Biochemist: The target is a polymerase nucleotidyl transferase domain-containing protein from Betaproteobacteria, possibly just one domain of it.

Its sequence: MPPRDFACLQLQARHWALLRDLLARHAPQAEAWAYGSRVDGTAHETSDLDVVLRYPGDLSQDVPGWDDLKEAIQNSRLPILVDLHMWSRLPQSFHANIEAGYVVLQAGRDDEDQLGNSLLPNIKPPERERGLETDGDAAAEAGRAGV

The starting 94-residue minibinder: DLAHYLSSAERRQFRDYFREVIELLEEVIDDPDEAERLFAKAYRAELRALKRYFGGIALAYNAAFHRAAMERLETGGVAAQIRYIEAELRRLEQ

Predicted complex (target, then binder):
Amino acid sequence: MPPRDFACLQLQARHWALLRDLLARHAPQAEAWAYGSRVDGTAHETSDLDVVLRYPGDLSQDVPGWDDLKEAIQNSRLPILVDLHMWSRLPQSFHANIEAGYVVLQAGRDDEDQLGNSLLPNIKPPERERGLETDGDAAAEAGRAGV
Amino acid sequence: DLAHYLSSAERRQFRDYFREVIELLEEVIDDPDEAERLFAKAYRAELRALKRYFGGIALAYNAAFHRAAMERLETGGVAAQIRYIEAELRRLEQ
């Protein structure tokens, strides 16, 4: 199934900015997906954020940097619990459940993408919906339309 | 005011949490970025404890507390954040 619109992600803009920077810094090769309650419209402020990391170069392998990312999240300013999983470690039945409803957080880069393919159009936030619980600074950064 | 609905065990949990956070923040009183990082780490640990042992009122109280404490950090620095948490601790000691 295609990813849902990034605007479906229920996450405060400043929390997304922190997570985005952590993903890019520590696991830039990871394709990262959010799923679960913050994507399906059932989240509340204290809900966990469910994230799966995929290695586009080889989906059977842990993506480089996953362990540094986990540690960095545990030491970050991010005031939410992130439940981080490796695609490579999940049973195939979990893959189907995640594929049924997810938002892309990071596309993942390989050597060729790092050299020339950074202009992908899904960099801009969508402006269609604000599904975030916020405290007044939620100029939401959300994915582009396509869901 | 959600504090009025906390059980005795929940009030004890939050008093212990507030004391720990005050001690952490005092060590970084001149570094609001480090204070934010340490407070977020403590908040995540408290969320885990509350989800395991307590219920939705405690979770809601903690979220409201976190928002207010972060507002004080943003407007008045770590000293203001600590003063807010100290005031909240005194409220729970009644």

How do they fit together?

Structural biologist: All structures and outcomes here are model predictions, untested by experiment. The binder's helix 2 lies along target residues I73 to L81, which run from a helix into a loop. Its far end and helix 3 reach a second target loop, E45 to D48.

Biochemist: What do R37Q and R48Y do to the binder?

Structural biologist: In helix 2, R37 hydrogen-bonds to the backbone of target N75 and rests against N75 and S76, while R48 leans on target L81. The variant is predicted to weaken binding. Q37 loses the hydrogen bond and only grazes the target, and Y48 hardly meets L81. Arginine's long, flexible chain may reach these surfaces better, though either substitution could be responsible. The starting design remains the template, our best so far.

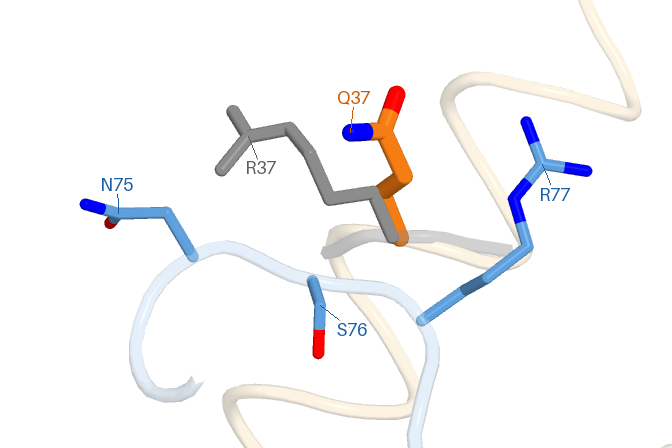
R37Q near target N75, S76 and R77, with the old side chain gray, the new one orange and target residues blue. The close-ups each come from a single predicted structure, whose polar contacts are dashed; only those that persist from model to model count as bonds in the text.

Biochemist: And A40W with R44H?

Structural biologist: Both are in helix 2. A40 sits against target R77 and P79. R44 hydrogen-bonds to the target backbone at I73, Q74, S76 and L78, and touches Q74, I80 and L81. This pair is predicted to destabilize the complex greatly. Binder H44 keeps the bonds to Q74 and L78 only, W40 extends to S76, and the pose shifts. Binder E36 leaves R77, and R37 trades its backbone bond for another hydrogen bond to N75. Histidine probably cannot span the carbonyls that arginine gathers, and tryptophan may crowd the fit.

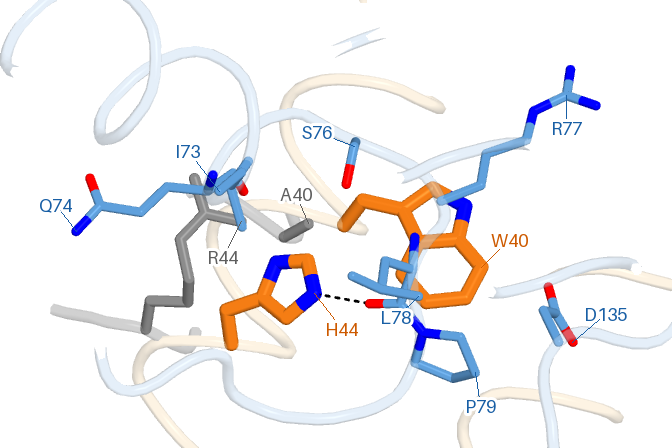
R44H and A40W beside target I73, Q74, S76 to P79, and D135.

Biochemist: What about K41M and R72E?

Structural biologist: K41, in helix 2, hydrogen-bonds to target N75, while R72, in helix 3, has no lasting contact with the target. Together the substitutions are predicted to improve binding, and both enter the template. M41 lies against N75, and E72 stays clear of the target. Methionine may cover that surface without the cost of stripping water from a charged group, but the charge reversal at 72 could also contribute.

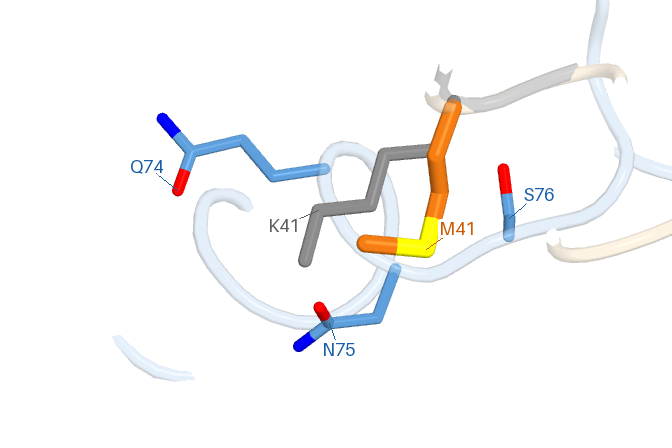
K41M beside target Q74, N75 and S76.

Biochemist: How does L47F with R67Q fare?

Structural biologist: L47, in helix 2, contacts target L81, and R67, in helix 3, forms a salt bridge with target E45. Binding is predicted to weaken sharply. The binder cannot be placed reliably, so new contacts are unknown. Phenylalanine may fit poorly where leucine sat, and neutral glutamine cannot form a salt bridge.

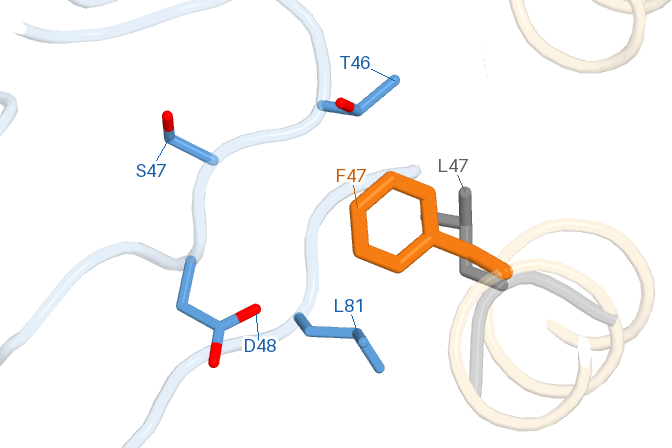
L47F laid onto the earlier pose, near target T46, S47, D48 and L81.

Biochemist: What happens with D1S and G56R?

Structural biologist: Neither D1, at the N-terminus, nor G56, in helix 3, holds on to the target. The variant is predicted to stabilize the complex and becomes the template. S1 and R56 make no persistent contact either, so the interface does not explain the gain. Replacing glycine might steady the helix, but that is conjecture, and neither substitution is isolated.

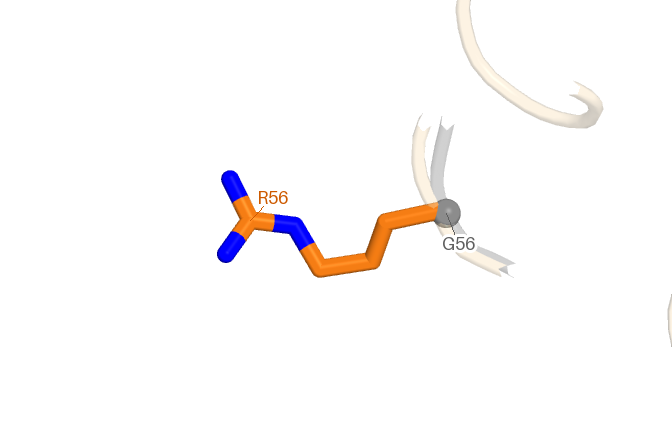
G56R, with the old binder laid onto the new pose and no target residue close enough to draw.

Biochemist: And R37N with K51Q?

Structural biologist: R37 bonds to the target's N75 backbone and now touches N75 through R77. K51, further along helix 2, bonds to the backbone of target T46, pairs with D48 and rests on L81. The pair is predicted to impair binding severely, and no dependable placement emerges. Both replacements are shorter and uncharged, which plausibly loosens the hold on both target segments at once.

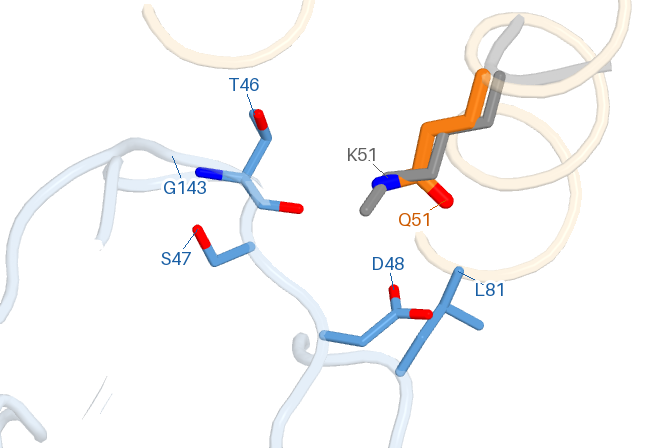
K51Q laid onto the earlier pose, near target T46, S47, D48, L81 and G143.

Biochemist: What about I29L and A87R?

Structural biologist: I29 is in a binder loop and A87 in helix 4, both off the interface. Predicted binding is essentially unchanged, so the template stays. Neither new side chain engages the target, which probably explains the indifference.

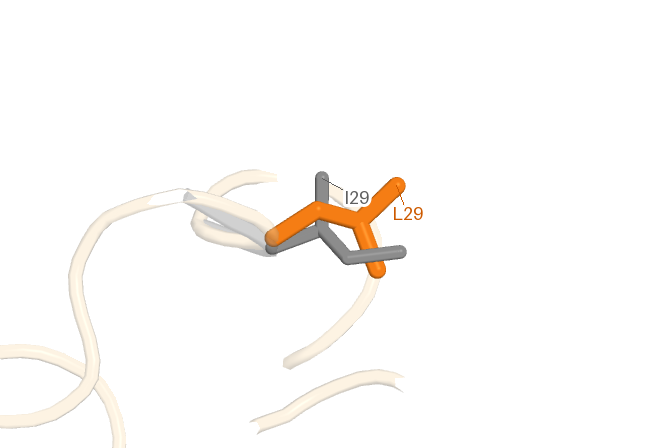
I29L, with no target residue near enough to show.

Biochemist: What comes of D33Q and A40I?

Structural biologist: D33, in helix 2, forms a salt bridge with target R77, which A40 also touches. This variant is predicted to destabilize the complex markedly. Q33 only brushes R77, while I40 meets R77 and P79. Binder R56 gains a hydrogen bond to the target's H44, but E36 loses a salt bridge the template makes with target R14, and R37 lets go of N75. The missing negative charge may matter, as may the bulk at 40: both larger residues tried there accompany loss of R37's backbone bond.

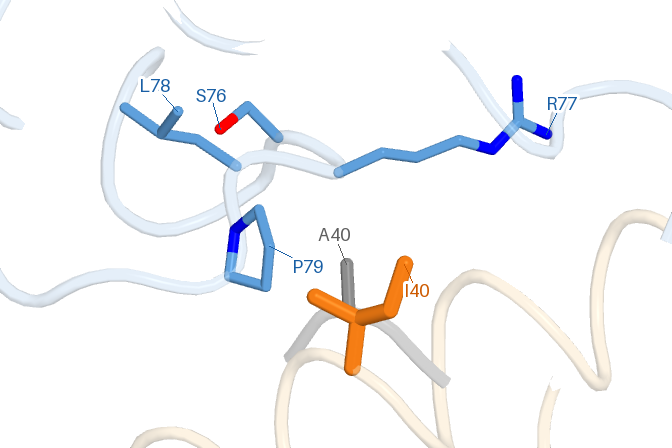
A40I beside target S76, R77, L78 and P79.

Biochemist: How about Y5R and Y84F?

Structural biologist: Y5, in the binder's opening loop, and Y84, in helix 4, have no stable target partners. The complex is predicted to be about as stable as before, and neither substitution is kept. R5 and F84 find no partners either.

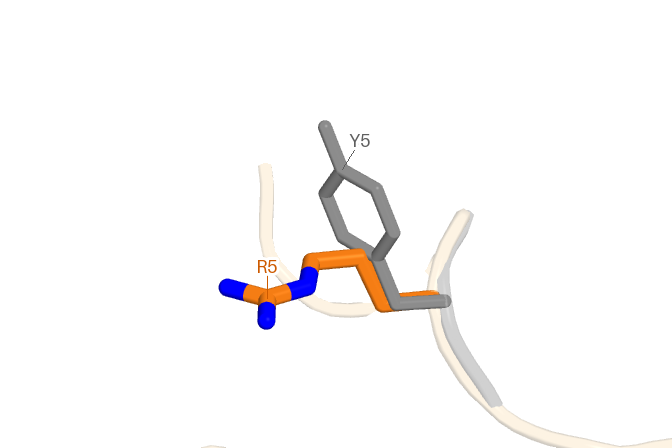
Y5R, with the old binder laid onto the new pose and no target residue within drawing range.

Biochemist: And Y84F combined with A87R?

Structural biologist: Both original residues lie in helix 4, outside the interface. The prediction is for much the same binding, leaving the template as it is. F84 and R87 remain uninvolved, so this helix seems to tolerate them.

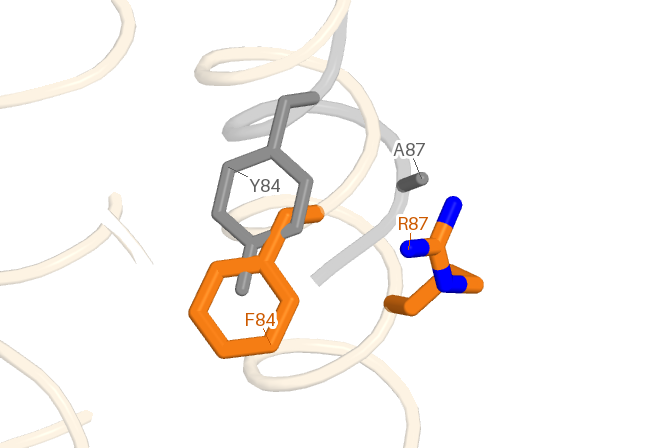
Y84F and A87R, with no target residue close enough to draw.

Biochemist: What do R37D and K51H do?

Structural biologist: R37 holds the target's N75 backbone, and K51 bridges its T46 backbone and D48. The substitutions are predicted to weaken binding drastically, leaving the binder's position uncertain. Aspartate cannot donate a hydrogen bond to a carbonyl, and histidine is shorter than lysine and mostly neutral. As with R37N and K51Q, lost reach and positive charge are the likely causes, though the positions cannot be separated.

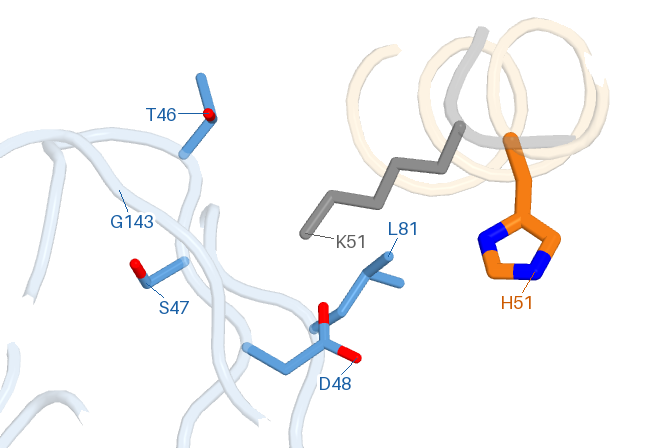
K51H laid onto the earlier pose, near target T46, S47, D48, L81 and G143.

Biochemist: And Y5R with R91K?

Structural biologist: Neither Y5 nor R91, in helix 4, keeps in touch with the target. No appreciable change in binding is predicted, and the template stands. R5 and K91 also stay out of the interface, presumably leaving it undisturbed.

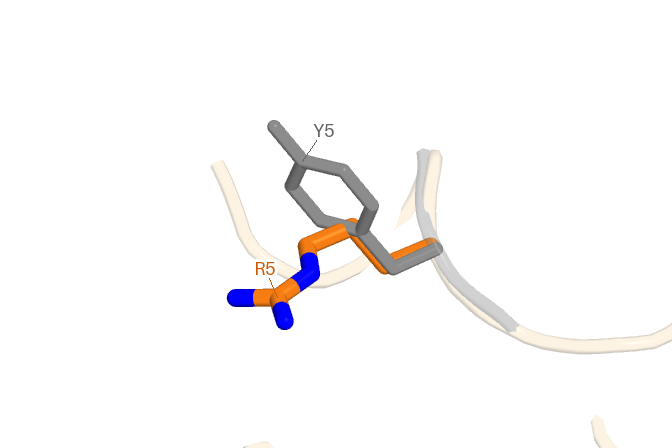
Y5R, with the old binder laid onto the new pose and no nearby target residue to show.

Biochemist: What about M41K and A63R?

Structural biologist: M41 rests on target N75, and A63, in helix 3, on target E45. The variant is predicted to impair binding substantially. Yet K41 regains its hydrogen bond to N75, and R63 forms a salt bridge with E45 and touches T46. Those contacts do not explain the loss. It fits a preference for methionine at 41, but arginine could also be awkward at 63, next to the binder's positively charged R67.

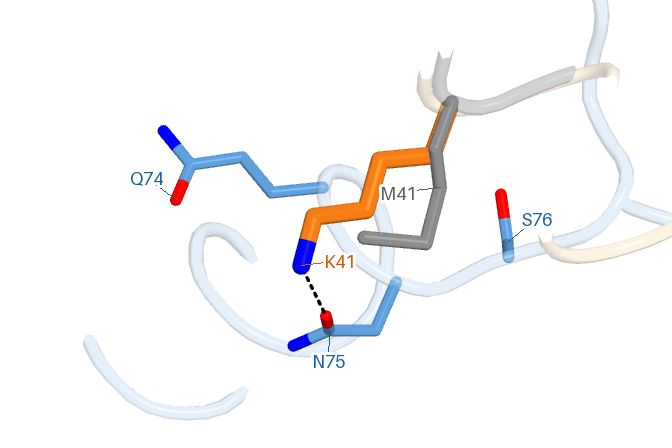
M41K beside target Q74, N75 and S76.

Biochemist: How do R44Y and L47H turn out?

Structural biologist: R44 ties together the target backbone between I73 and L78, and L47 nestles against target T46 and L81. A large destabilization of the complex is predicted, with no trustworthy arrangement to inspect. Like histidine, tyrosine probably cannot replace arginine's spread of hydrogen-bond donors, and H47 would put a polar ring against a hydrophobic leucine.

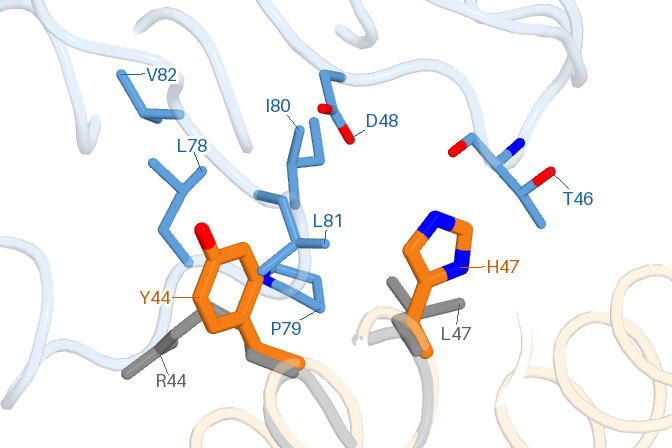
R44Y and L47H laid onto the earlier pose, near target T46, D48 and L78 to V82.

Biochemist: And D33E with H66D?

Structural biologist: D33 pairs with target R77, and H66, in helix 3, lies against target P79. Together these are predicted to weaken binding greatly, and the docking is too uncertain to read. Glutamate keeps the charge but may overreach, while aspartate replaces a ring with a small charged group that probably suits proline poorly.

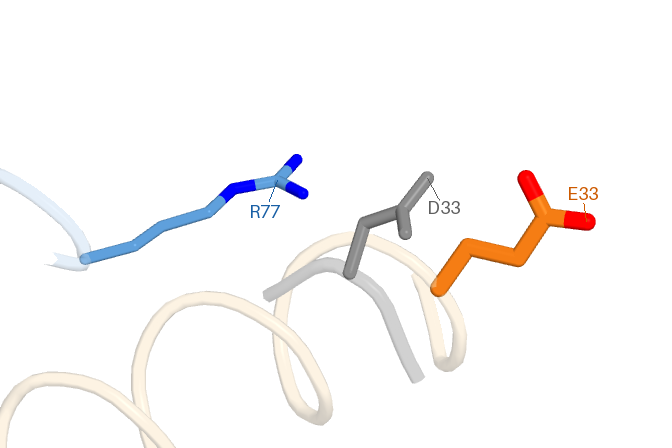
D33E laid onto the earlier pose, near target R77.

Biochemist: Which design comes out best overall?

Structural biologist: The template carrying D1S, K41M, G56R and R72E. It is predicted to strengthen binding greatly over the start, with a confidently modelled interface.

Its sequence: SLAHYLSSAERRQFRDYFREVIELLEEVIDDPDEAERLFAMAYRAELRALKRYFGRIALAYNAAFHRAAMEELETGGVAAQIRYIEAELRRLEQ

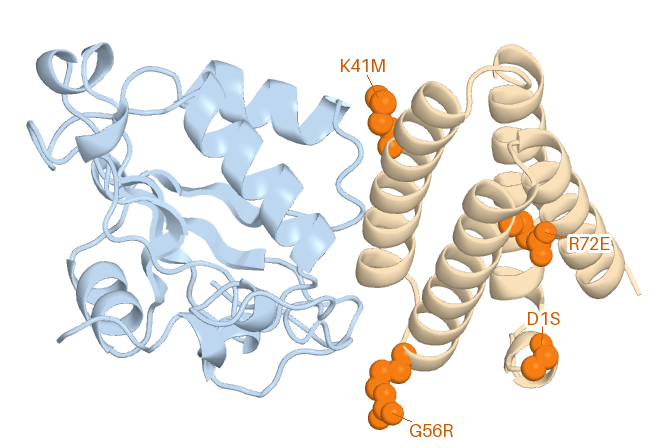
The final complex, with the target pale blue, the binder pale orange and side chains that differ from the start as orange spheres.

Biochemist: So what does this target want from a binder?

Structural biologist: The predictions favor long, positive side chains facing its backbone carbonyls and acids: binder R44 for the I73 to L78 stretch, R37 for N75, K51 for T46 and D48, and R67 for E45. They favor binder D33 and E36 opposite target R77, with E36 also reaching R14. Close packing comes from binder M41 on N75, L47 and R48 on L81, and Y43 and H66 on P79, with small alanines at 40 and 63.

They disfavor shortening or neutralizing those basic residues, altering D33, enlarging the alanines, and putting rings at 44 or 47 or an acid at 66. Since substitutions come in pairs, each preference is an inference. The changes tried at 5, 29, 84, 87 and 91 matter little, and an added salt bridge alone does not guarantee better predicted binding.